# Side-chain replacements in a nanobody against a DUF2288 protein

A site that mixes hydrocarbon with charge poses a chemical problem: a binder must cover the nonpolar patches without depriving nearby charged groups of water or a partner. The target here, a DUF2288 domain-containing protein from Myxococcota, presents such a mixture across helix, strand and loop. All structures and outcomes are computed, and none has been tested by experiment.

Target sequence: MRETLLASMGPIEFSDIRAHLARGAVILVDPSLDLLEVGEAVARDDKARVGTWIEKGLIGKPTLEQIEAWSKIEGPAWTSLVVQPFVLIREGVTSNEPS

Starting nanobody: QVQLVESGGGSVQPGESLRLSCQASGRISDFYAMAWYRQAPGKQRELVARIRNDGTITYGDSAWGRFTISRDNTRNTVYLQMTSLNVEDTAVYYCNGLSLSSPPLLDWLFYWGRGTQVTVSS

This is the structural model for those sequences.
Amino acid sequence: MRETLLASMGPIEFSDIRAHLARGAVILVDPSLDLLEVGEAVARDDKARVGTWIEKGLIGKPTLEQIEAWSKIEGPAWTSLVVQPFVLIREGVTSNEPS
Amino acid sequence: QVQLVESGGGSVQPGESLRLSCQASGRISDFYAMAWYRQAPGKQRELVARIRNDGTITYGDSAWGRFTISRDNTRNTVYLQMTSLNVEDTAVYYCNGLSLSSPPLLDWLFYWGRGTQVTVSS
């Protein structure tokens, strides 16, 4: 499971996010959270952890204002991770390569 | 759609008590959590207390030791018992419900009441 989630993790640009928005699959994850950890909790159906993050506003659905702002940004400005049928999005690009 | 209606607000003097009620039009046992939030003039909305369907309770910093959240599933009502009220407790108090979907977990809904005013003044 972790290996499959990590393999799906990577940079994404708005045109790809828009396709996922159209099917209602985008979840915005706060930068304070580990994207892989969130993906694992969702995949395990961990209601306690996911519920806590929702209650604190650390995961949520993007607002129309956020989507409008994103539409003006060119290039891959986000990191995505796939937990079917959802795509988890975090602002900023994270590289898996050593620096 | 579930509707939440708050009652029990009003004006009191410092040191007094109030009990707020939130009645739901649907079953509160179906929610993942029910909560009370408050918003004072010029401040952001803040958590006062939350009770989850498994019975777990969380209190906000401002409520610790003075407020108690409880629920009555047969009456579909959540209560907030407030004691030792002070002027800083003046706010609009909102009832909130969080419904989590079955898988997929990430299709949740928040329900909000329209609020009840609590005013503490001498």

Numbering is sequential along each chain rather than by an antibody scheme. Each round is compared with the parent, the best design so far.

## Round 1. F110M

Replacing F110 in the nanobody's CDR3 with methionine has a positive predicted effect, and the variant becomes the parent. The starting design has no reliable modelled placement, whereas the variant docks with M110 grazing target I54. A flexible side chain may fit more easily than a ring, but so light a contact explains little.

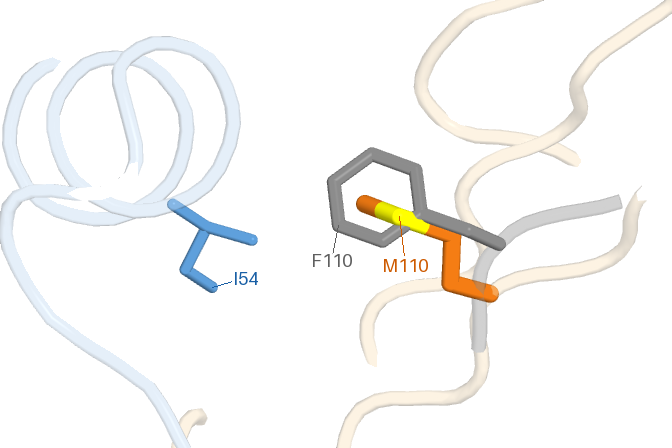
F110M near target I54, with the old side chain gray, the new one orange and target residues blue. The close-ups each come from a single predicted structure, whose polar contacts are dashed; the text follows the consensus of the predictions, so the two can differ.

## Round 2. L105I

The predicted effect of L105I in CDR3 is negative. The parent's leucine lies against target D45, D46, K47 and V50, while the variant cannot be placed with confidence. Isoleucine is equally large but branches next to the backbone, suggesting that shape matters here.

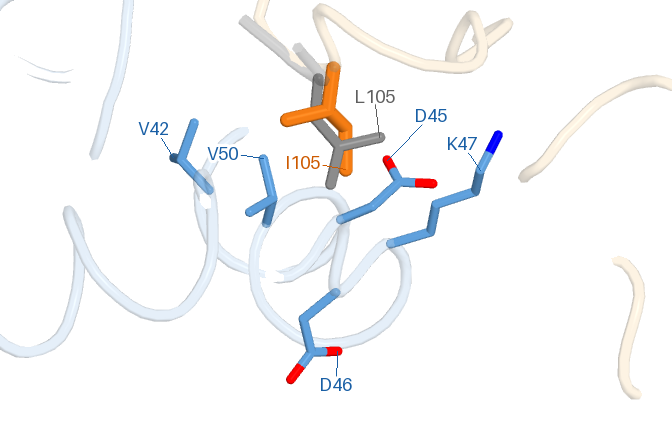
L105I with target V42, D45, D46, K47 and V50.

## Round 3. P103Y

P103Y, also in CDR3, has a negative predicted effect. Proline only brushes target D45, yet with tyrosine the docking becomes uncertain. The large ring may be hard to accommodate, or the loop may change shape.

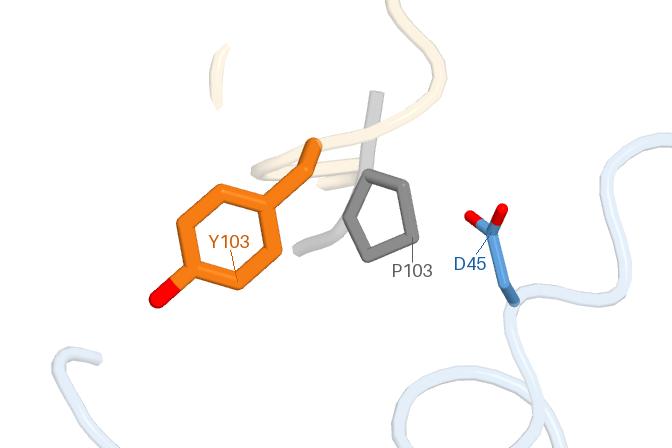
P103Y with target D45.

## Round 4. L106Y

For L106Y in CDR3, the predicted effect is negative. Leucine rests on a nonpolar patch formed by target I27, V42 and F86, and the variant has no dependable placement. Tyrosine's bulk and hydroxyl plausibly suit this patch less well.

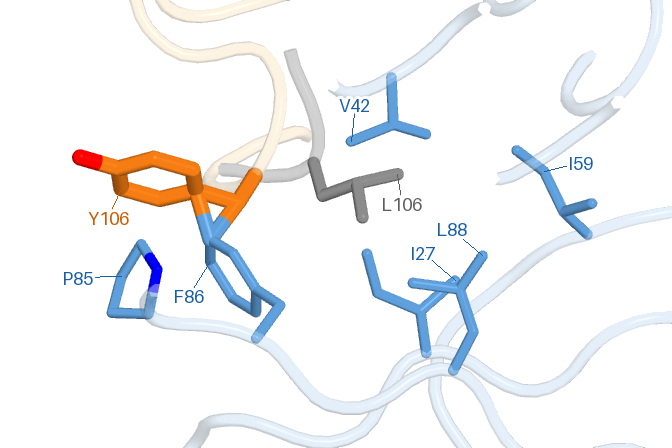
L106Y with target I27, V42, I59, P85, F86 and L88.

## Round 5. L100A

Shortening CDR3 residue L100 to alanine has a strongly negative predicted effect. The leucine only skims target K47, G51 and I54, but without it no convincing complex emerges. These light contacts do not explain so large a loss, and leucine may also support the loop.

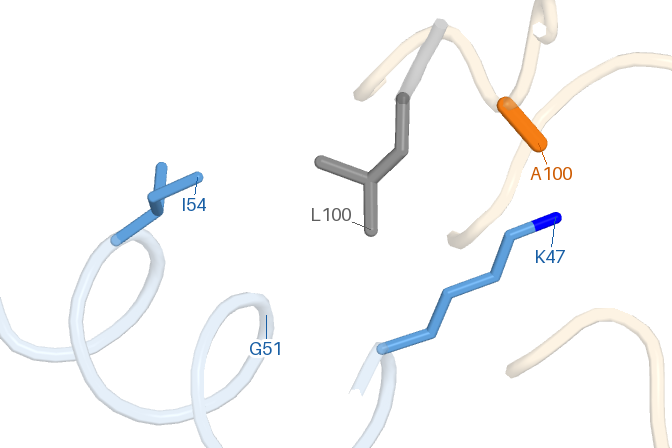
L100A overlaid on the earlier design's pose, with target K47, G51 and I54.

## Round 6. L98I

With L98I in CDR3, the predicted effect is negative. Leucine packs against I54 on the target helix, whereas the isoleucine variant finds no reliable position. Moving the branch toward the backbone may spoil that fit.

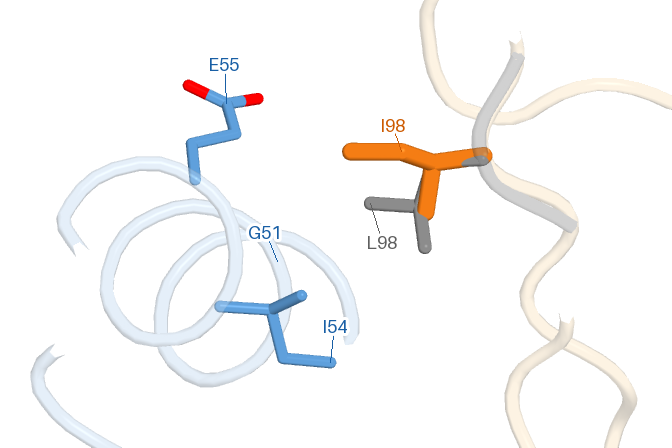
L98I with target G51, I54 and E55.

## Round 7. L100V and L106I

Together, the CDR3 replacements L100V and L106I have a strongly negative predicted effect. In the parent, L100 skims target K47, G51 and I54, and L106 covers I27, V42 and F86. The variant's docking is uncertain. Both new residues remain nonpolar but branch earlier, and their separate contributions are unknown.

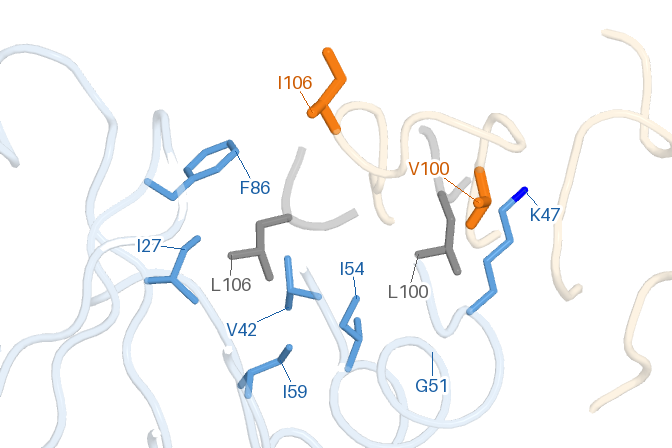
L100V and L106I overlaid on the earlier design's pose, with target I27, V42, K47, G51, I54, I59 and F86.

## Round 8. A33S

A33S in CDR1 has a positive predicted effect and is carried forward. Alanine makes only glancing contact with target E55, while serine forms a hydrogen bond to it. The hydroxyl probably helps by giving the carboxylate a partner with little added bulk.

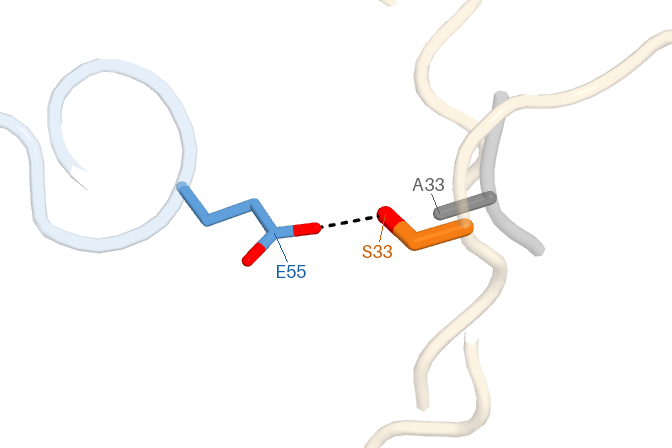
A33S with target E55.

## Round 9. S102P

The predicted effect of S102P in CDR3 is positive, making this variant the parent. Neither residue touches the target consistently. Elsewhere, nanobody L100 settles against target G51, D107 gains a salt bridge to target K61, and W108 gains a backbone hydrogen bond to the same lysine. Nanobody L105 loses its packing on target D46. Proline restricts the backbone, so it may act by favoring a useful loop shape.

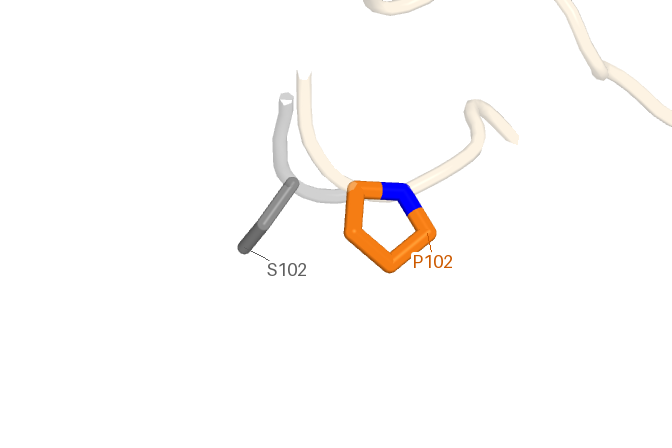
S102P, with no target residue close enough to be drawn.

## Round 10. L100I

L100I has a negative predicted effect. Packing at this position shifts from target K47 and G51 to I54, and the salt bridge from nanobody D107 to target K61 disappears. A new hydrogen bond from nanobody R52 to target T52 and restored packing of L105 on target D46 apparently do not compensate. Alongside the alanine and valine variants, this suggests a preference for leucine's reach and shape.

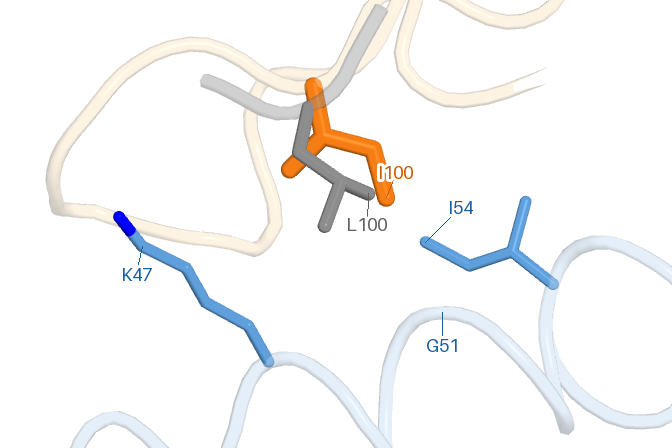
L100I with target K47, G51 and I54.

## Round 11. L105P

For L105P, the predicted effect is strongly negative. Leucine lies against target D45, K47 and V50, whereas proline sits against V42, P85 and F86. Its neighbors shift too: nanobody L106 trades target I27 and V42 for V50, and D107 meets target F86 as P104 leaves it. Proline appears to reseat the loop, pulling L106 off much of its nonpolar patch.

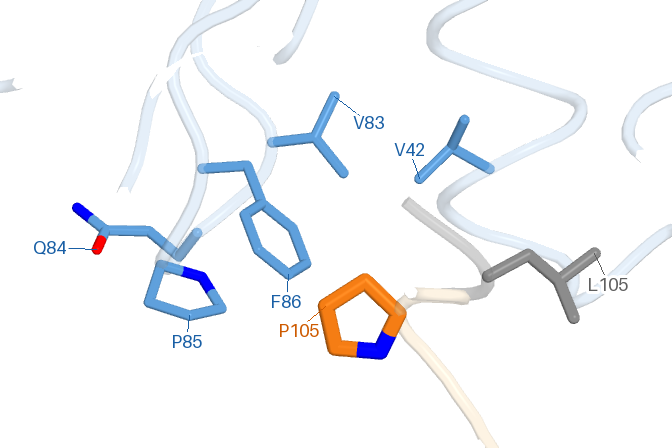
L105P with the old binder overlaid on the new pose, showing target V42, V83, Q84, P85 and F86.

## Round 12. Y32H and T58E

Combining Y32H in CDR1 with T58E in CDR2 has a positive predicted effect, and both are kept. Tyrosine packs against target G51 and E55, while the smaller histidine retains G51. Threonine has no lasting target contact, but glutamate forms a salt bridge with target K56, despite approaching the like-charged E55. The new charge pair is a plausible benefit, although neither replacement is tested alone.

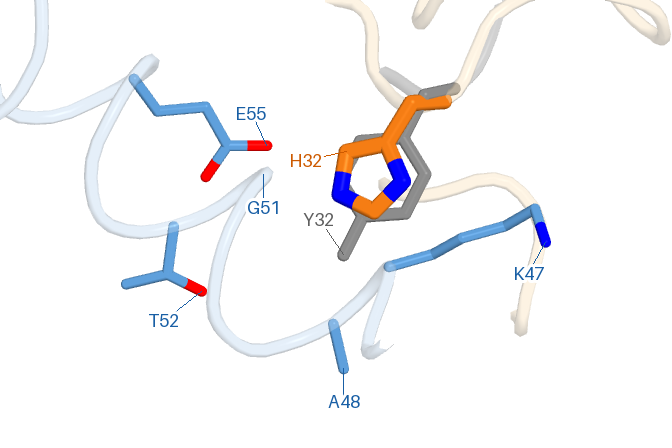
Y32H with target K47, A48, G51, T52 and E55.

## Round 13. L106F

A strongly negative predicted effect follows from L106F. Phenylalanine keeps target F86 but exchanges I27 and V42 for V50, and nanobody L100 loses its packing on target G51. Because this ring lacks tyrosine's hydroxyl, the two aromatic results point to size and shape as the likely difficulty.

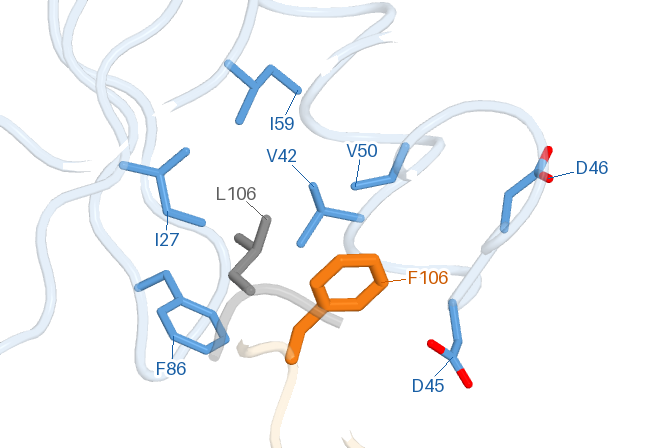
L106F with target I27, V42, D45, D46, V50, I59 and F86.

## Round 14. P103G and P104N

The CDR3 pair P103G and P104N has a positive predicted effect and enters the parent. Where P103 packs against target D45, glycine makes a backbone hydrogen bond to it. Position 104 gives up packing on target F86 and only brushes D45. Nanobody L105 regains target D46, while L100 loses G51. Glycine offers the backbone NH that proline lacks, without tyrosine's bulk, but credit cannot be assigned to either replacement alone.

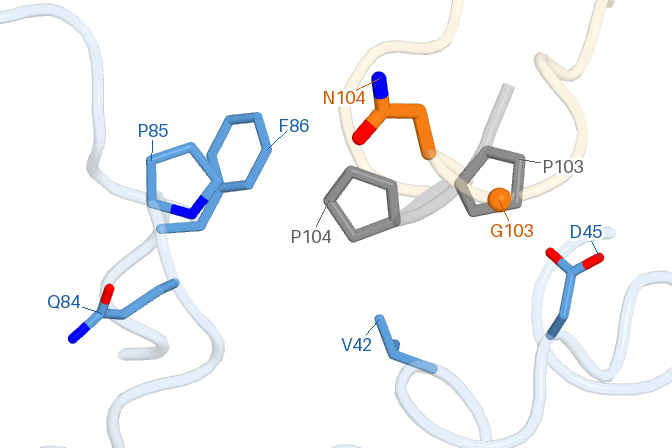
P103G and P104N with target V42, D45, Q84, P85 and F86.

## Round 15. L105P

On this parent, the predicted effect of L105P is strongly negative. Proline keeps target D45 and V50 and adds V42, but loses D46 and K47, while nanobody N104 comes to rest on target F86. Even with the neighboring prolines gone, the compact ring seems unable to match leucine's reach.

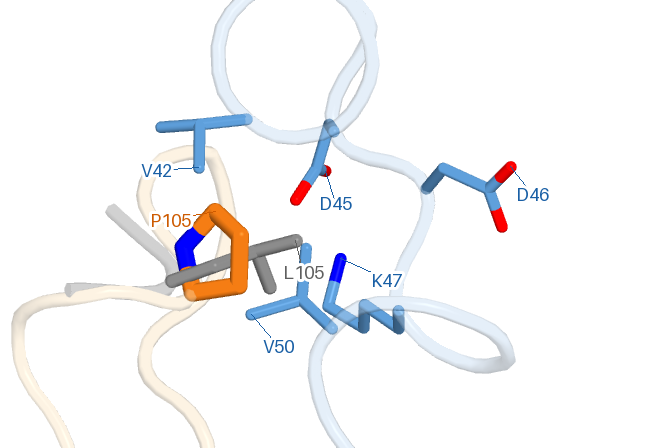
L105P with target V42, D45, D46, K47 and V50.

## Round 16. T56S and L105P

Pairing T56S in CDR2 with L105P gives a strongly negative predicted effect. Neither threonine nor serine at nanobody position 56 engages the target steadily. Proline again retains target D45 and V50 while losing D46 and K47, and nanobody N104 meets target F86. Since L105P alone is strongly unfavorable on this parent, it is the likely cause.

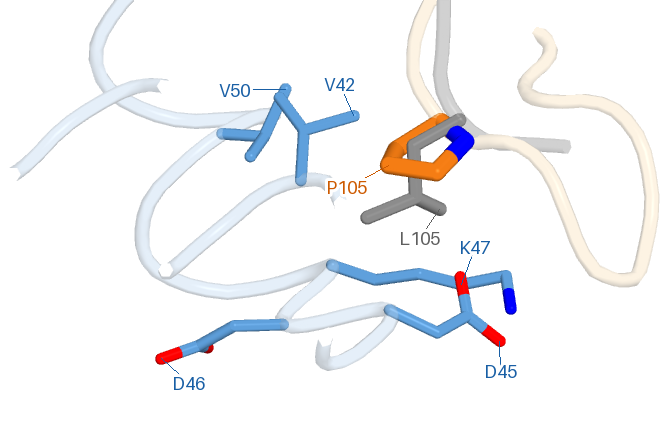
L105P with target V42, D45, D46, K47 and V50.

## Round 17. W108F and L109D

The predicted effect is negative for W108F with L109D, both in CDR3. Tryptophan spans target I27, I54, I59, G60 and K61, whereas phenylalanine keeps only I54 and G60. Position 109 has no persistent target contact in either form, and nanobody D107 gains packing on target F86. Reduced coverage by the smaller ring is a reasonable explanation, though the added charge may also contribute.

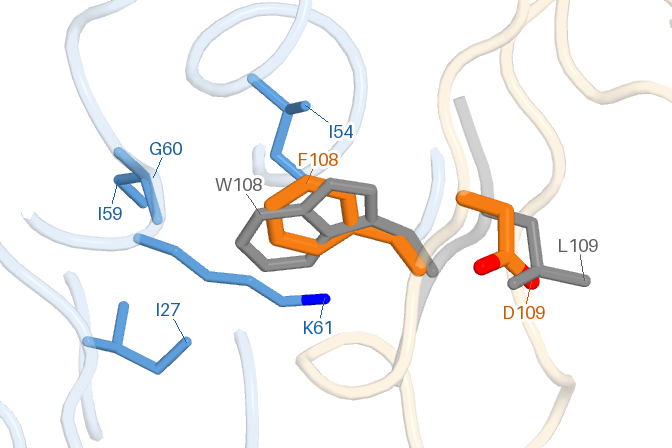
W108F and L109D with target I27, I54, I59, G60 and K61.

## The final design

The best design comes from round 14 and carries Y32H, A33S, T58E, S102P, P103G, P104N and F110M. Its interface is modelled with confidence, and the predicted effect relative to the start is strongly positive.

Final nanobody: QVQLVESGGGSVQPGESLRLSCQASGRISDFHSMAWYRQAPGKQRELVARIRNDGTIEYGDSAWGRFTISRDNTRNTVYLQMTSLNVEDTAVYYCNGLSLSPGNLLDWLMYWGRGTQVTVSS

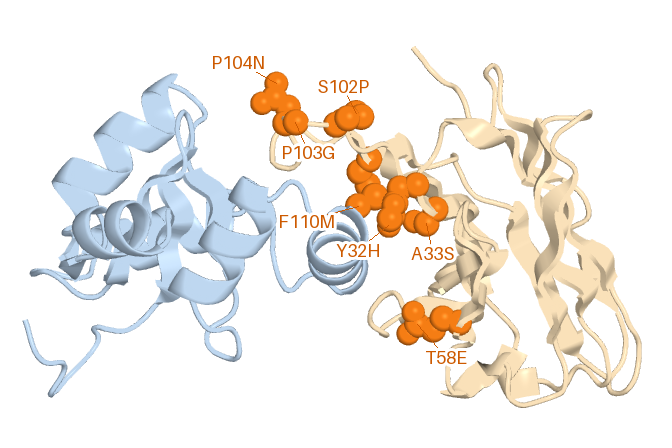
The final complex, with the target pale blue, the binder pale orange and side chains that differ from the start shown as orange spheres.

## What the target asks of a binder

The predictions favor a nonpolar CDR3 core of particular shape. Nanobody L106 covers target I27, V42 and F86, while L105 lies along D45, D46, K47 and V50. Along the target helix, L98 meets G51, I54 and E55, L100 meets K47, and H32 of CDR1 adds packing on K47 and G51. The broad ring of W108 extends across target I27, I54 and I59 to K61.

Around this core, the predictions favor polar partners. Target E55 takes a hydrogen bond from nanobody S33, salt bridges from R50 and R52, and a hydrogen bond to its backbone from framework Y37. Nanobody E58 pairs with target K56, and the G103 backbone bonds to target D45. Proline at nanobody position 102 and methionine at 110 are favored with little direct contact.

The replacements to avoid, on these predictions, are isoleucine at 98, 100 or 105, alanine at 100, tyrosine at 103, proline at 105 and aromatic rings at 106. L100V with L106I and W108F with L109D are disfavored as pairs. At the core leucines, keeping a side chain nonpolar appears insufficient unless its reach and branching are also preserved.